The target is a bacterial rhodanese-related sulfurtransferase.

Target sequence: MSELRKAVDQFWSDLKDGRNNIISCEQLNQAIENNYPLYLLDIRKPEDYAEKHIDGAINVPWVEVGDYLDDFPKDEKIIVICYTGQTAGQTVALLRLLGFDACSLKGGMSCEQAFLPLKASCAS

Starting minibinder sequence: NAAERLRRIARRPGLKPEKRVRLLRGPVLAGEYRELLLEILAEIIREVEDPEDRRTAIEAYEEAAQ

Co-folded model of the target and the binder:
């Protein structure tokens, strides 16, 4: 598959240039504060999203992400958020092979809250 | 701002009505952006043709309205 091969080759070319598709909590906070257009995708379980999440994120549980491949934007940067960054990293790798501009959040929701706007459920 | 991000995601051109409802489930469950969610869900209810998808959208609207 020439398109798949191009995506794979591009990943290692980017990596050689220091681009690893991982965004730090600080970088994400700066992008949000600057109103950079981001698609914030929280792949954690719905109950964990409802308890606390990055403000403006939507929730698509990790096991369901494959159902949305035709619905994610290819013209906007997608930030994939999970608990610690591990499943987000796997998801980003797959999304980038499909042509999405995706990055994972380093540390997932374990990031220091001082750097991120967070939303907690008030529906107790 | 977060409301503008949510609005952009939910109103993306070409996004099928049933998928718009599914993408809003998290915010509805979290109980946030109530006015915005009701506005978007009302639009979806008007657009959707399939009766089962309409019922699902109405249920989401009712949950968001609580």
């Amino acid at each position: 598959m020439s398109e798949l091969r191009k995506a794979v080759d591009q990943f290692w070319s980017d990596l050689k240039d220091g681009r690893n598709n991982i965004i730090s909590c600080e970088q994400l906070n700066q992008a949000i504060e600057n109103n950079y257009p981001l698609y914030l995708l929280d792949i954690r379980k719905p109950e964990d999203y409802a308890e606390k999440h990055i403000d403006g994120a939507i929730n698509v549980p990790w096991v369901e992400v494959g159902d949305y491949l035709d619905d994610f934007p290819k013209d906007e940067k997608i930030i994939v958020i999970c608990y610690t960054g591990q499943t987000a990293g796997q998801t980003v790798a797959l999304l980038r092979l499909l042509g999405f501009d995706a990055c994972s959040l380093k540390g997932g929701m374990s990031c220091e809250q001082a750097f991120l706007p967070l939303k907690a459920s008030c529906a107790s | 701002n977060a409301a503008e991000r949510l609005r952009r995601i939910a109103r993306r051109p070409g996004l099928k009505p049933e998928k718009r409802v599914r993408l809003l489930r998290g915010p509805v469950l979290a109980g946030e952006y109530r006015e915005l969610l009701l506005e978007i869900l009302a639009e979806i209810i008007r657009e959707v043709e399939d009766p089962e998808d309409r019922r699902t959208a109405i249920e989401a609207y009712e949950e968001a309205a609580q």

All structures and outcomes here are computed predictions, untested by experiment.

The first design makes Ala2Thr and Glu32Pro in the binder. Ala2 rests on target Asp55, while loop residue Glu32 hydrogen-bonds to target His53 and touches Lys119. The variant is predicted to bind far worse, with no reliable placement on the target. Proline cannot make the glutamate's hydrogen bond and may distort the loop, though Thr2 could share the blame.

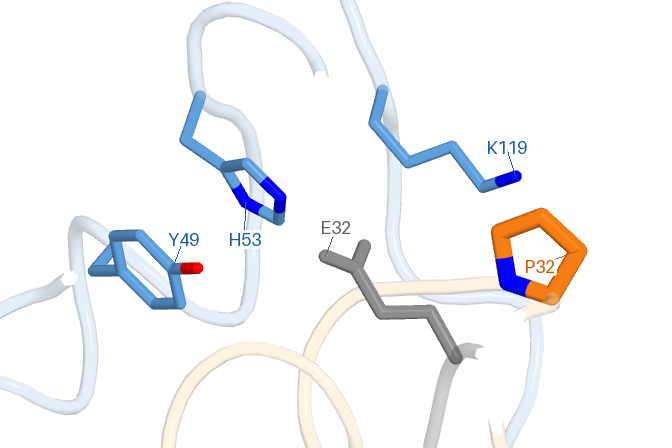
Glu32Pro, overlaid on the earlier pose, with the old side chain gray, the new one orange, and target Tyr49, His53 and Lys119 blue. Here and below, any dashes link polar atoms that lie close in one sampled model; the text follows the consensus of the predictions, so the two can differ.

Back on the starting sequence, Arg5Asn and Arg12Leu replace two arginines. Arg5, in helix 1, hydrogen-bonds to the backbone of target Tyr36; Arg12, in the following loop, touches target Pro73 and pairs with Asp75. Against the target, this makes for a worse predicted binder. No clear pose emerges, perhaps because asparagine is too short to reach that backbone.

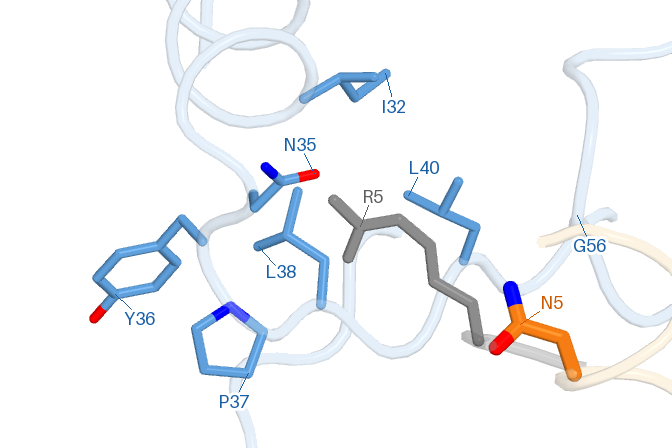
Arg5Asn near target Tyr36, Leu38 and Leu40.

Arg12Ala shortens the same side chain beside target Pro73 and Asp75, together with Glu63Arg, away from the interface in helix 4. Predicted binding is greatly enhanced, and this becomes the working design. Neither new residue holds a contact, but binder Arg5 moves its hydrogen bond to the backbone of target Leu38 and lies against Ile58. Helix 1 may be seating better, although I cannot separate the two substitutions.

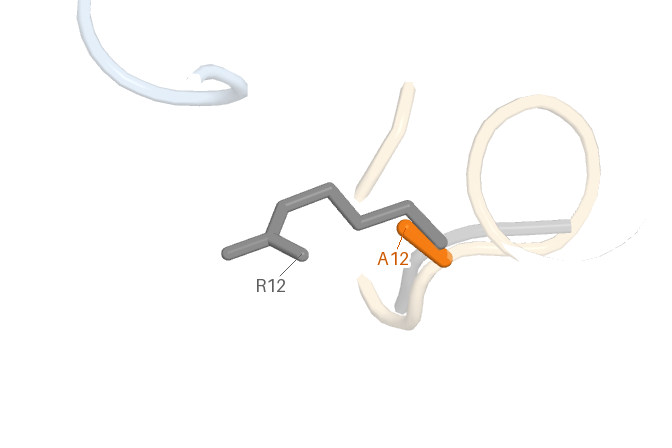
Arg12Ala, with the old binder overlaid on the new pose and no target residue near enough to draw.

Next come Leu15Val, Ala30Ser and Glu32Gly. Leu15 grazes target Asp71, Ala30 sits on target Ala50, and Glu32 bonds to target His53 and Lys119. Honestly, the prediction looks like a large step backward. Val15 meets target Asp71 and Ser30 stays on Ala50, but Gly32 only brushes target Ser121. Losing the glutamate's polar contacts seems the likeliest cost.

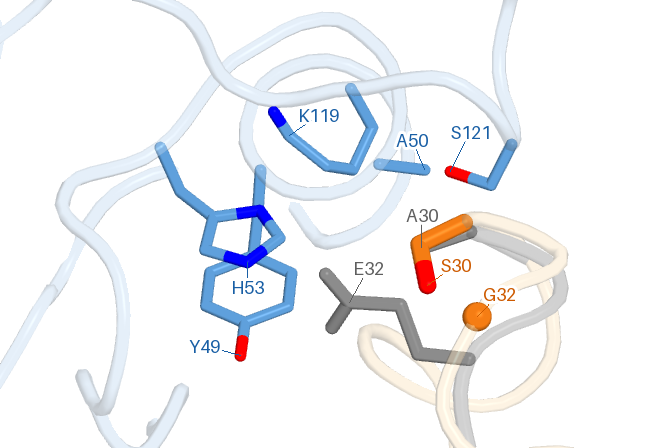
Ala30Ser and Glu32Gly beside target Ala50, His53, Lys119 and Ser121.

Ala12Arg restores the arginine where alanine has no steady partner, and Leu15Ser replaces the leucine skimming target Asp71. Predicted affinity goes down. Arg12 forms salt bridges with target Asp75 and Glu76, yet the binder shifts and its Arg5 lets go of target Leu38 and Ile58. Those attractive-looking bridges may come at the expense of a better seat for helix 1.

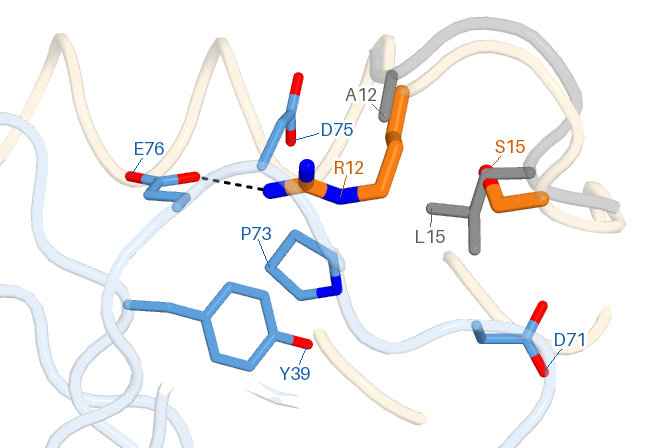
Ala12Arg and Leu15Ser near target Asp71, Asp75 and Glu76, with the old binder overlaid on the new pose.

Leu23Pro, Arg25Met and Glu32Leu alter helix 2 and the loop beyond. Leu23 lightly touches target Ile58, Val60 and Tyr68, Arg25 pairs with target Glu64, and Glu32 holds target His53 and Lys119. In a word, the prediction is worse, and by a lot. The binder has no dependable pose. Proline probably disrupts the helix, while the other two remove charge pairs.

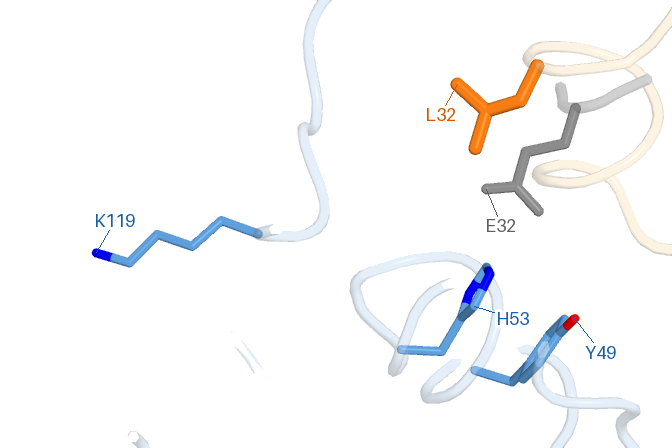
Glu32Leu beside target Tyr49, His53 and Lys119.

Leu23Val changes that same loosely touching leucine, alongside Thr56Asp and Ala60Leu at helix 4 positions without target partners. This variant is predicted to bind better, and all three substitutions carry forward. Binder Val23 and Ile9 now both press on target Tyr68, while Arg25 trades target Glu64 for Glu47. Binder Arg22 and Glu32 lose their salt bridges. The smaller valine may let the helices close around the tyrosine, though helix 4, still out of contact, could contribute through the fold.

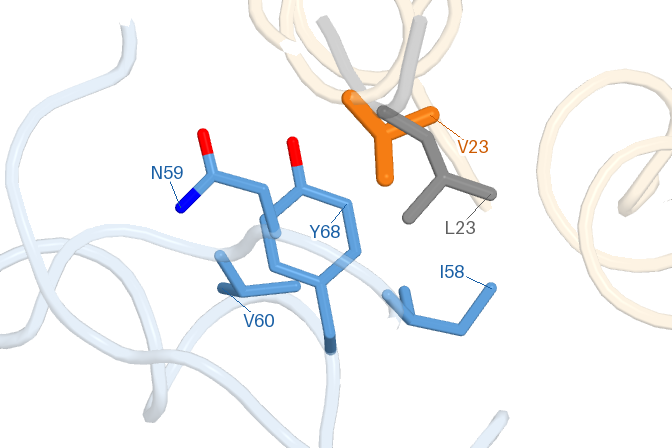
Leu23Val among target Ile58, Asn59, Val60 and Tyr68.

The next design carries Lys19Glu, Leu29Glu and Arg46Glu. Lys19 pairs with target Asp67, Leu29 covers target Pro46 and Glu47, and Arg46, in helix 3, has no steady contact. Against the target, these make for a far worse binder in the prediction, with no settled pose. Two of the new carboxylates would face acidic target residues, so repulsion is a reasonable explanation.

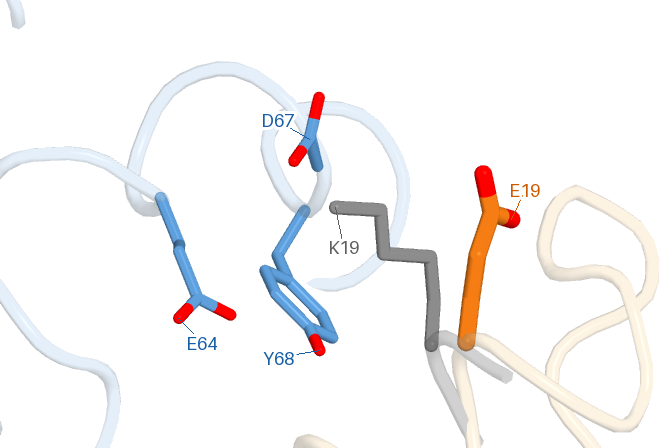
Lys19Glu, overlaid on the earlier pose, near target Glu64, Asp67 and Tyr68.

Ala2Ser and Ala30His replace alanines lying against target Gly56 and Ala50, respectively. Modelled binding is sharply diminished, and the placement becomes uncertain. I suspect the histidine ring is too large where two alanines met, but the serine is not tested separately.

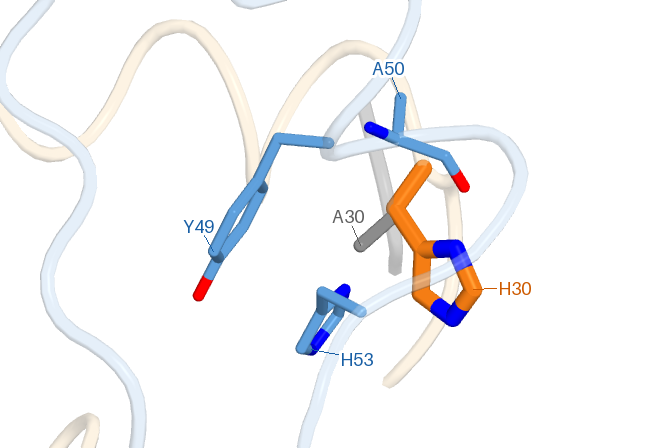
Ala30His beside target Tyr49, Ala50 and His53.

Ile9Phe and Lys19Arg change two residues that touch target Tyr68, the lysine also pairing with target Asp67. Frankly, the prediction looks like a step backward. Phe9 spreads over target Tyr39, Ile58, Val60, Asp71 and Phe72 but leaves Tyr68, and Arg19 swaps the salt bridge for a hydrogen bond to the backbone of target Asp67. Either loss could outweigh the broader packing.

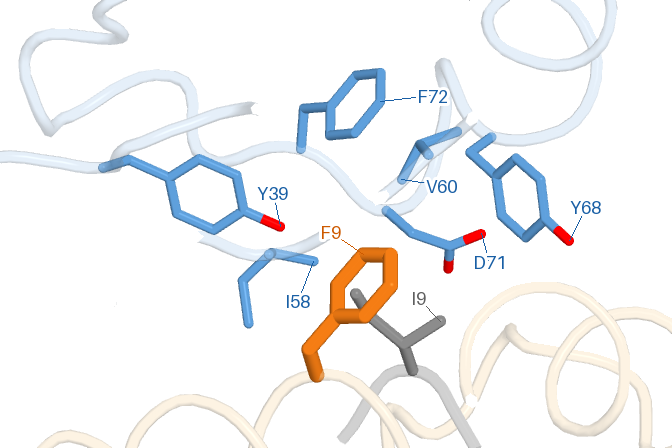
Ile9Phe among target Tyr39, Ile58, Tyr68 and Phe72.

Ile9Met and Val23Lys replace two nonpolar side chains on target Tyr68, and Gly26Met adds one where helix 2 passes close to target Pro46 and Tyr49. Predicted affinity drops steeply, without a convincing pose. Burying a lysine is probably costly, and there may be no room for methionine at binder position 26.

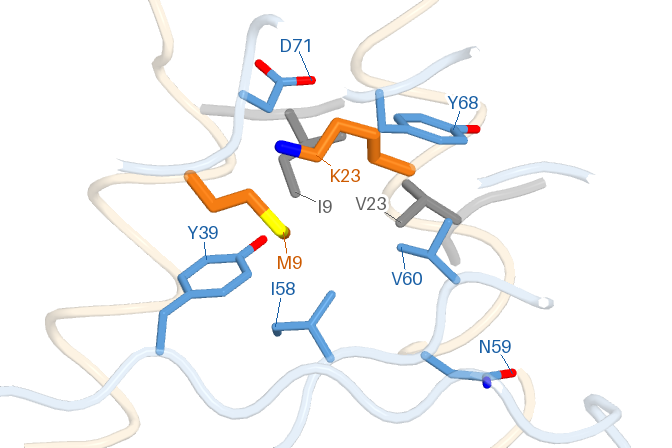
Val23Lys and Ile9Met near target Ile58, Val60 and Tyr68.

Leu15Tyr enlarges a loop residue now resting on target Tyr68, while Glu32Asp shortens the partner of target His53. Summed up briefly, the computed result is much worse. No trustworthy pose remains. Aspartate keeps the charge but may lack the reach, and the added ring may crowd the target's tyrosine.

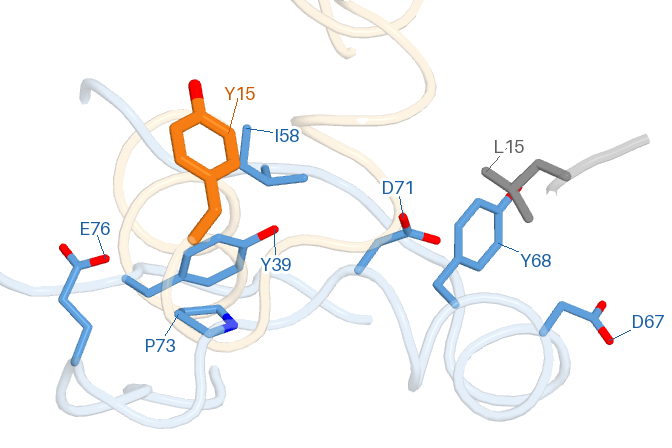
Leu15Tyr, overlaid on the earlier pose, near target Asp67, Tyr68 and Asp71.

With Ile9Lys and Leu29Ala, the contacts in play are the isoleucine's with target Tyr68 and the leucine's with target Pro46 and Glu47. The variant is expected to bind far worse and cannot be placed with confidence. It likely gives up hydrophobic packing on both helices at once.

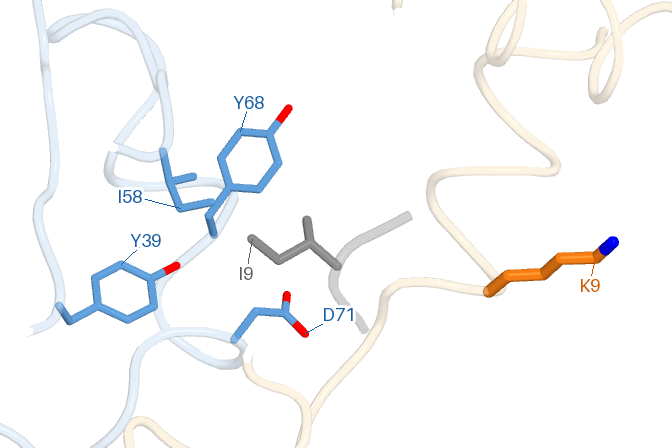
Ile9Lys, overlaid on the earlier pose, near target Tyr39, Ile58, Tyr68 and Asp71.

Leu15Ser and Leu29Lys exchange the leucines lying on target Tyr68 and on target Pro46 and Glu47. Against the target, the pair makes for a much poorer predicted binder, again without a firm pose. Lysine could in principle pair with target Glu47, but the nonpolar surface of one or both leucines seems to matter more.

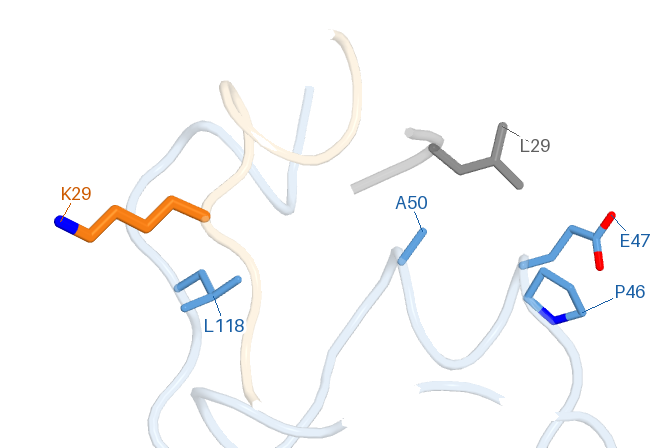
Leu29Lys, overlaid on the earlier pose, near target Pro46, Glu47 and Ala50.

Ile9Leu reshapes a side chain on target Tyr68, and Tyr33Phe takes the hydroxyl from a loop residue that just reaches target Gly56. Predicted binding is enhanced, and both join the working design. Leu9 keeps target Tyr68 and adds Asp71 and Phe72, while binder Arg8 gains a salt bridge to that aspartate. Phe33 has no steady contact, so the leucine's fit is the likelier cause, though it is not isolated.

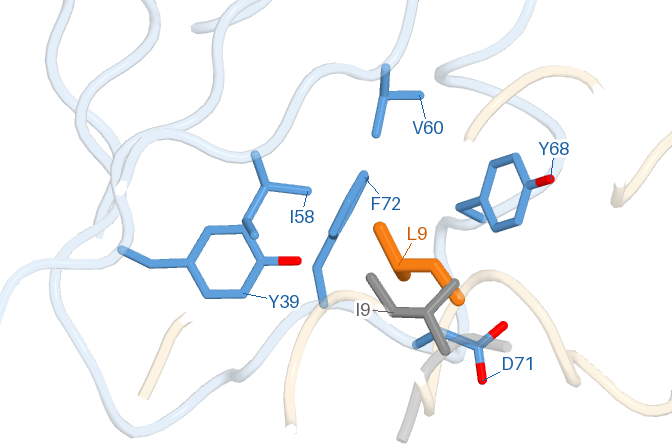
Ile9Leu among target Tyr68, Asp71 and Phe72.

Pro27Leu, Leu29Ile and Glu32Gln follow. Pro27 skims target Tyr49, Leu29 lies over target Pro46 and Glu47, and Glu32 hydrogen-bonds to target His53. Honestly, the modelled result looks like a big setback. With no reliable pose to inspect, I can only suggest altered packing along helix 2 or the missing negative charge.

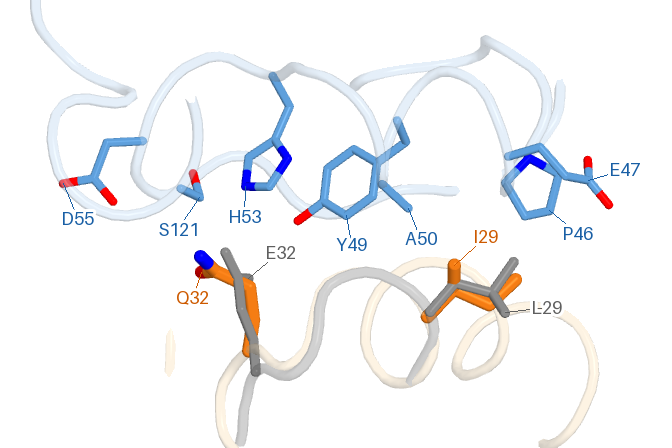
Glu32Gln and Leu29Ile near target Pro46, Glu47, Tyr49 and His53.

Val23Phe puts a ring where valine meets target Val60 and Tyr68, and Glu32Gln again changes the partner of target His53. Computed affinity is down by a wide margin. Phe23 adds target Ile58, and Gln32 hydrogen-bonds to target Tyr49 as well as His53, but binder Arg8 loses target Asp71 and Leu15 loses target Asp67. The ring may wedge these contacts apart, or the glutamate's charge may matter beyond its hydrogen bond.

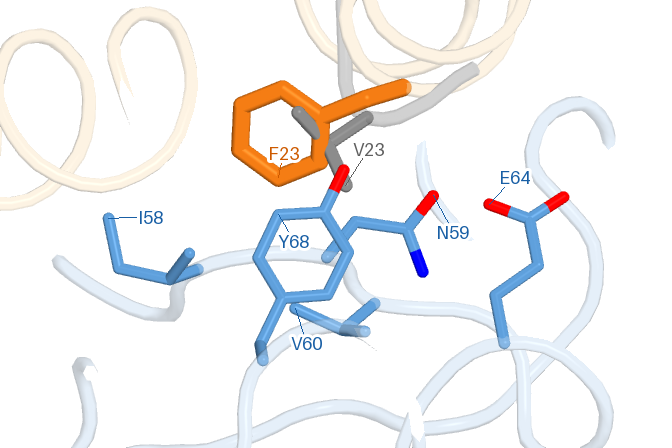
Val23Phe among target Ile58, Val60 and Tyr68.

Leu9Trp replaces the leucine against target Tyr68, Asp71 and Phe72, and Arg25Val the arginine that touches target Pro46 and pairs with Glu47. If I had to sum up the prediction, it would be far worse. Trp9 hydrogen-bonds to target Tyr39 and keeps Tyr68 but leaves Asp71 and Phe72. Val25 retains only target Pro46, and binder Arg8 also loses its salt bridge. Excess bulk and lost charge pairs plausibly both contribute.

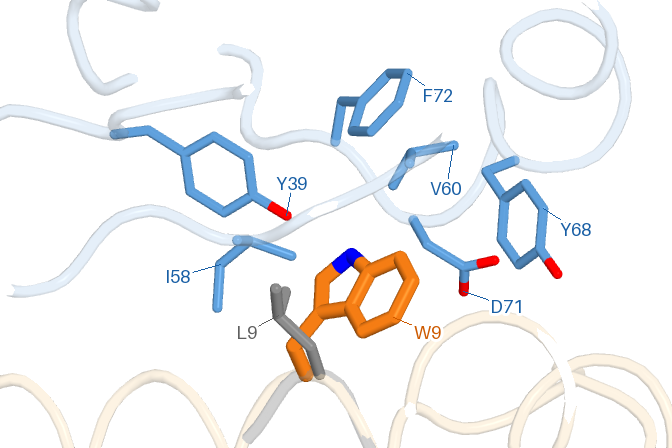
Leu9Trp near target Tyr39, Tyr68, Asp71 and Phe72, with the old binder overlaid on the new pose.

The best design carries Ile9Leu, Arg12Ala, Leu23Val, Tyr33Phe, Thr56Asp, Ala60Leu and Glu63Arg. It is predicted to bind far better than the start, with a confidently modelled interface.

Final sequence: NAAERLRRLARAPGLKPEKRVRVLRGPVLAGEFRELLLEILAEIIREVEDPEDRRDAIELYERAAQ

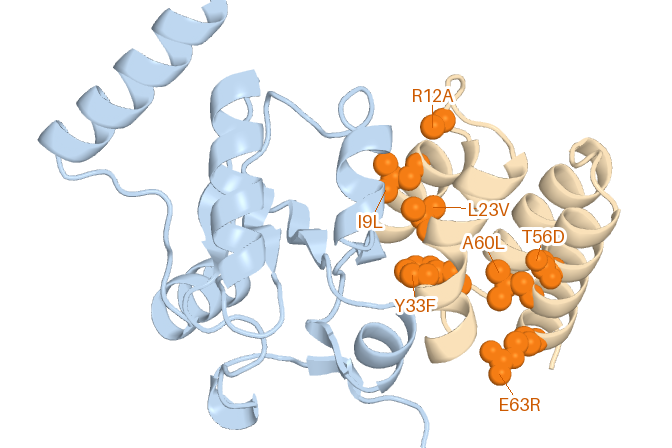
The final complex, with the target pale blue, the binder pale orange, and side chains that differ from the start as orange spheres.

The predictions favor modestly sized aliphatic side chains around target Tyr68, supplied by binder Leu9, Ala12, Leu15 and Val23. A second nonpolar patch sets binder Leu29 on target Pro46 and a small Ala30 on target Ala50. Around these, the target suits positive partners: binder Arg5, Arg8, Lys19, Arg22 and Arg25 pair with target Glu76, Asp71, Asp67, Glu64 and Glu47, respectively, and Arg5 also holds the backbone of target Leu38. Glutamate is favored at binder position 32, facing target His53, since every design replacing it fares far worse.

The predictions disfavor aromatic rings at binder positions 9, 15 and 23, charges within either nonpolar patch, and acids facing the target's acids. They also argue against proline at 23, bulk at 26 or 30, and arginine at 12. Because substitutions always come in groups, each preference is an inference, but a snug fit that preserves neighboring contacts repeatedly fares better than a larger side chain that touches more.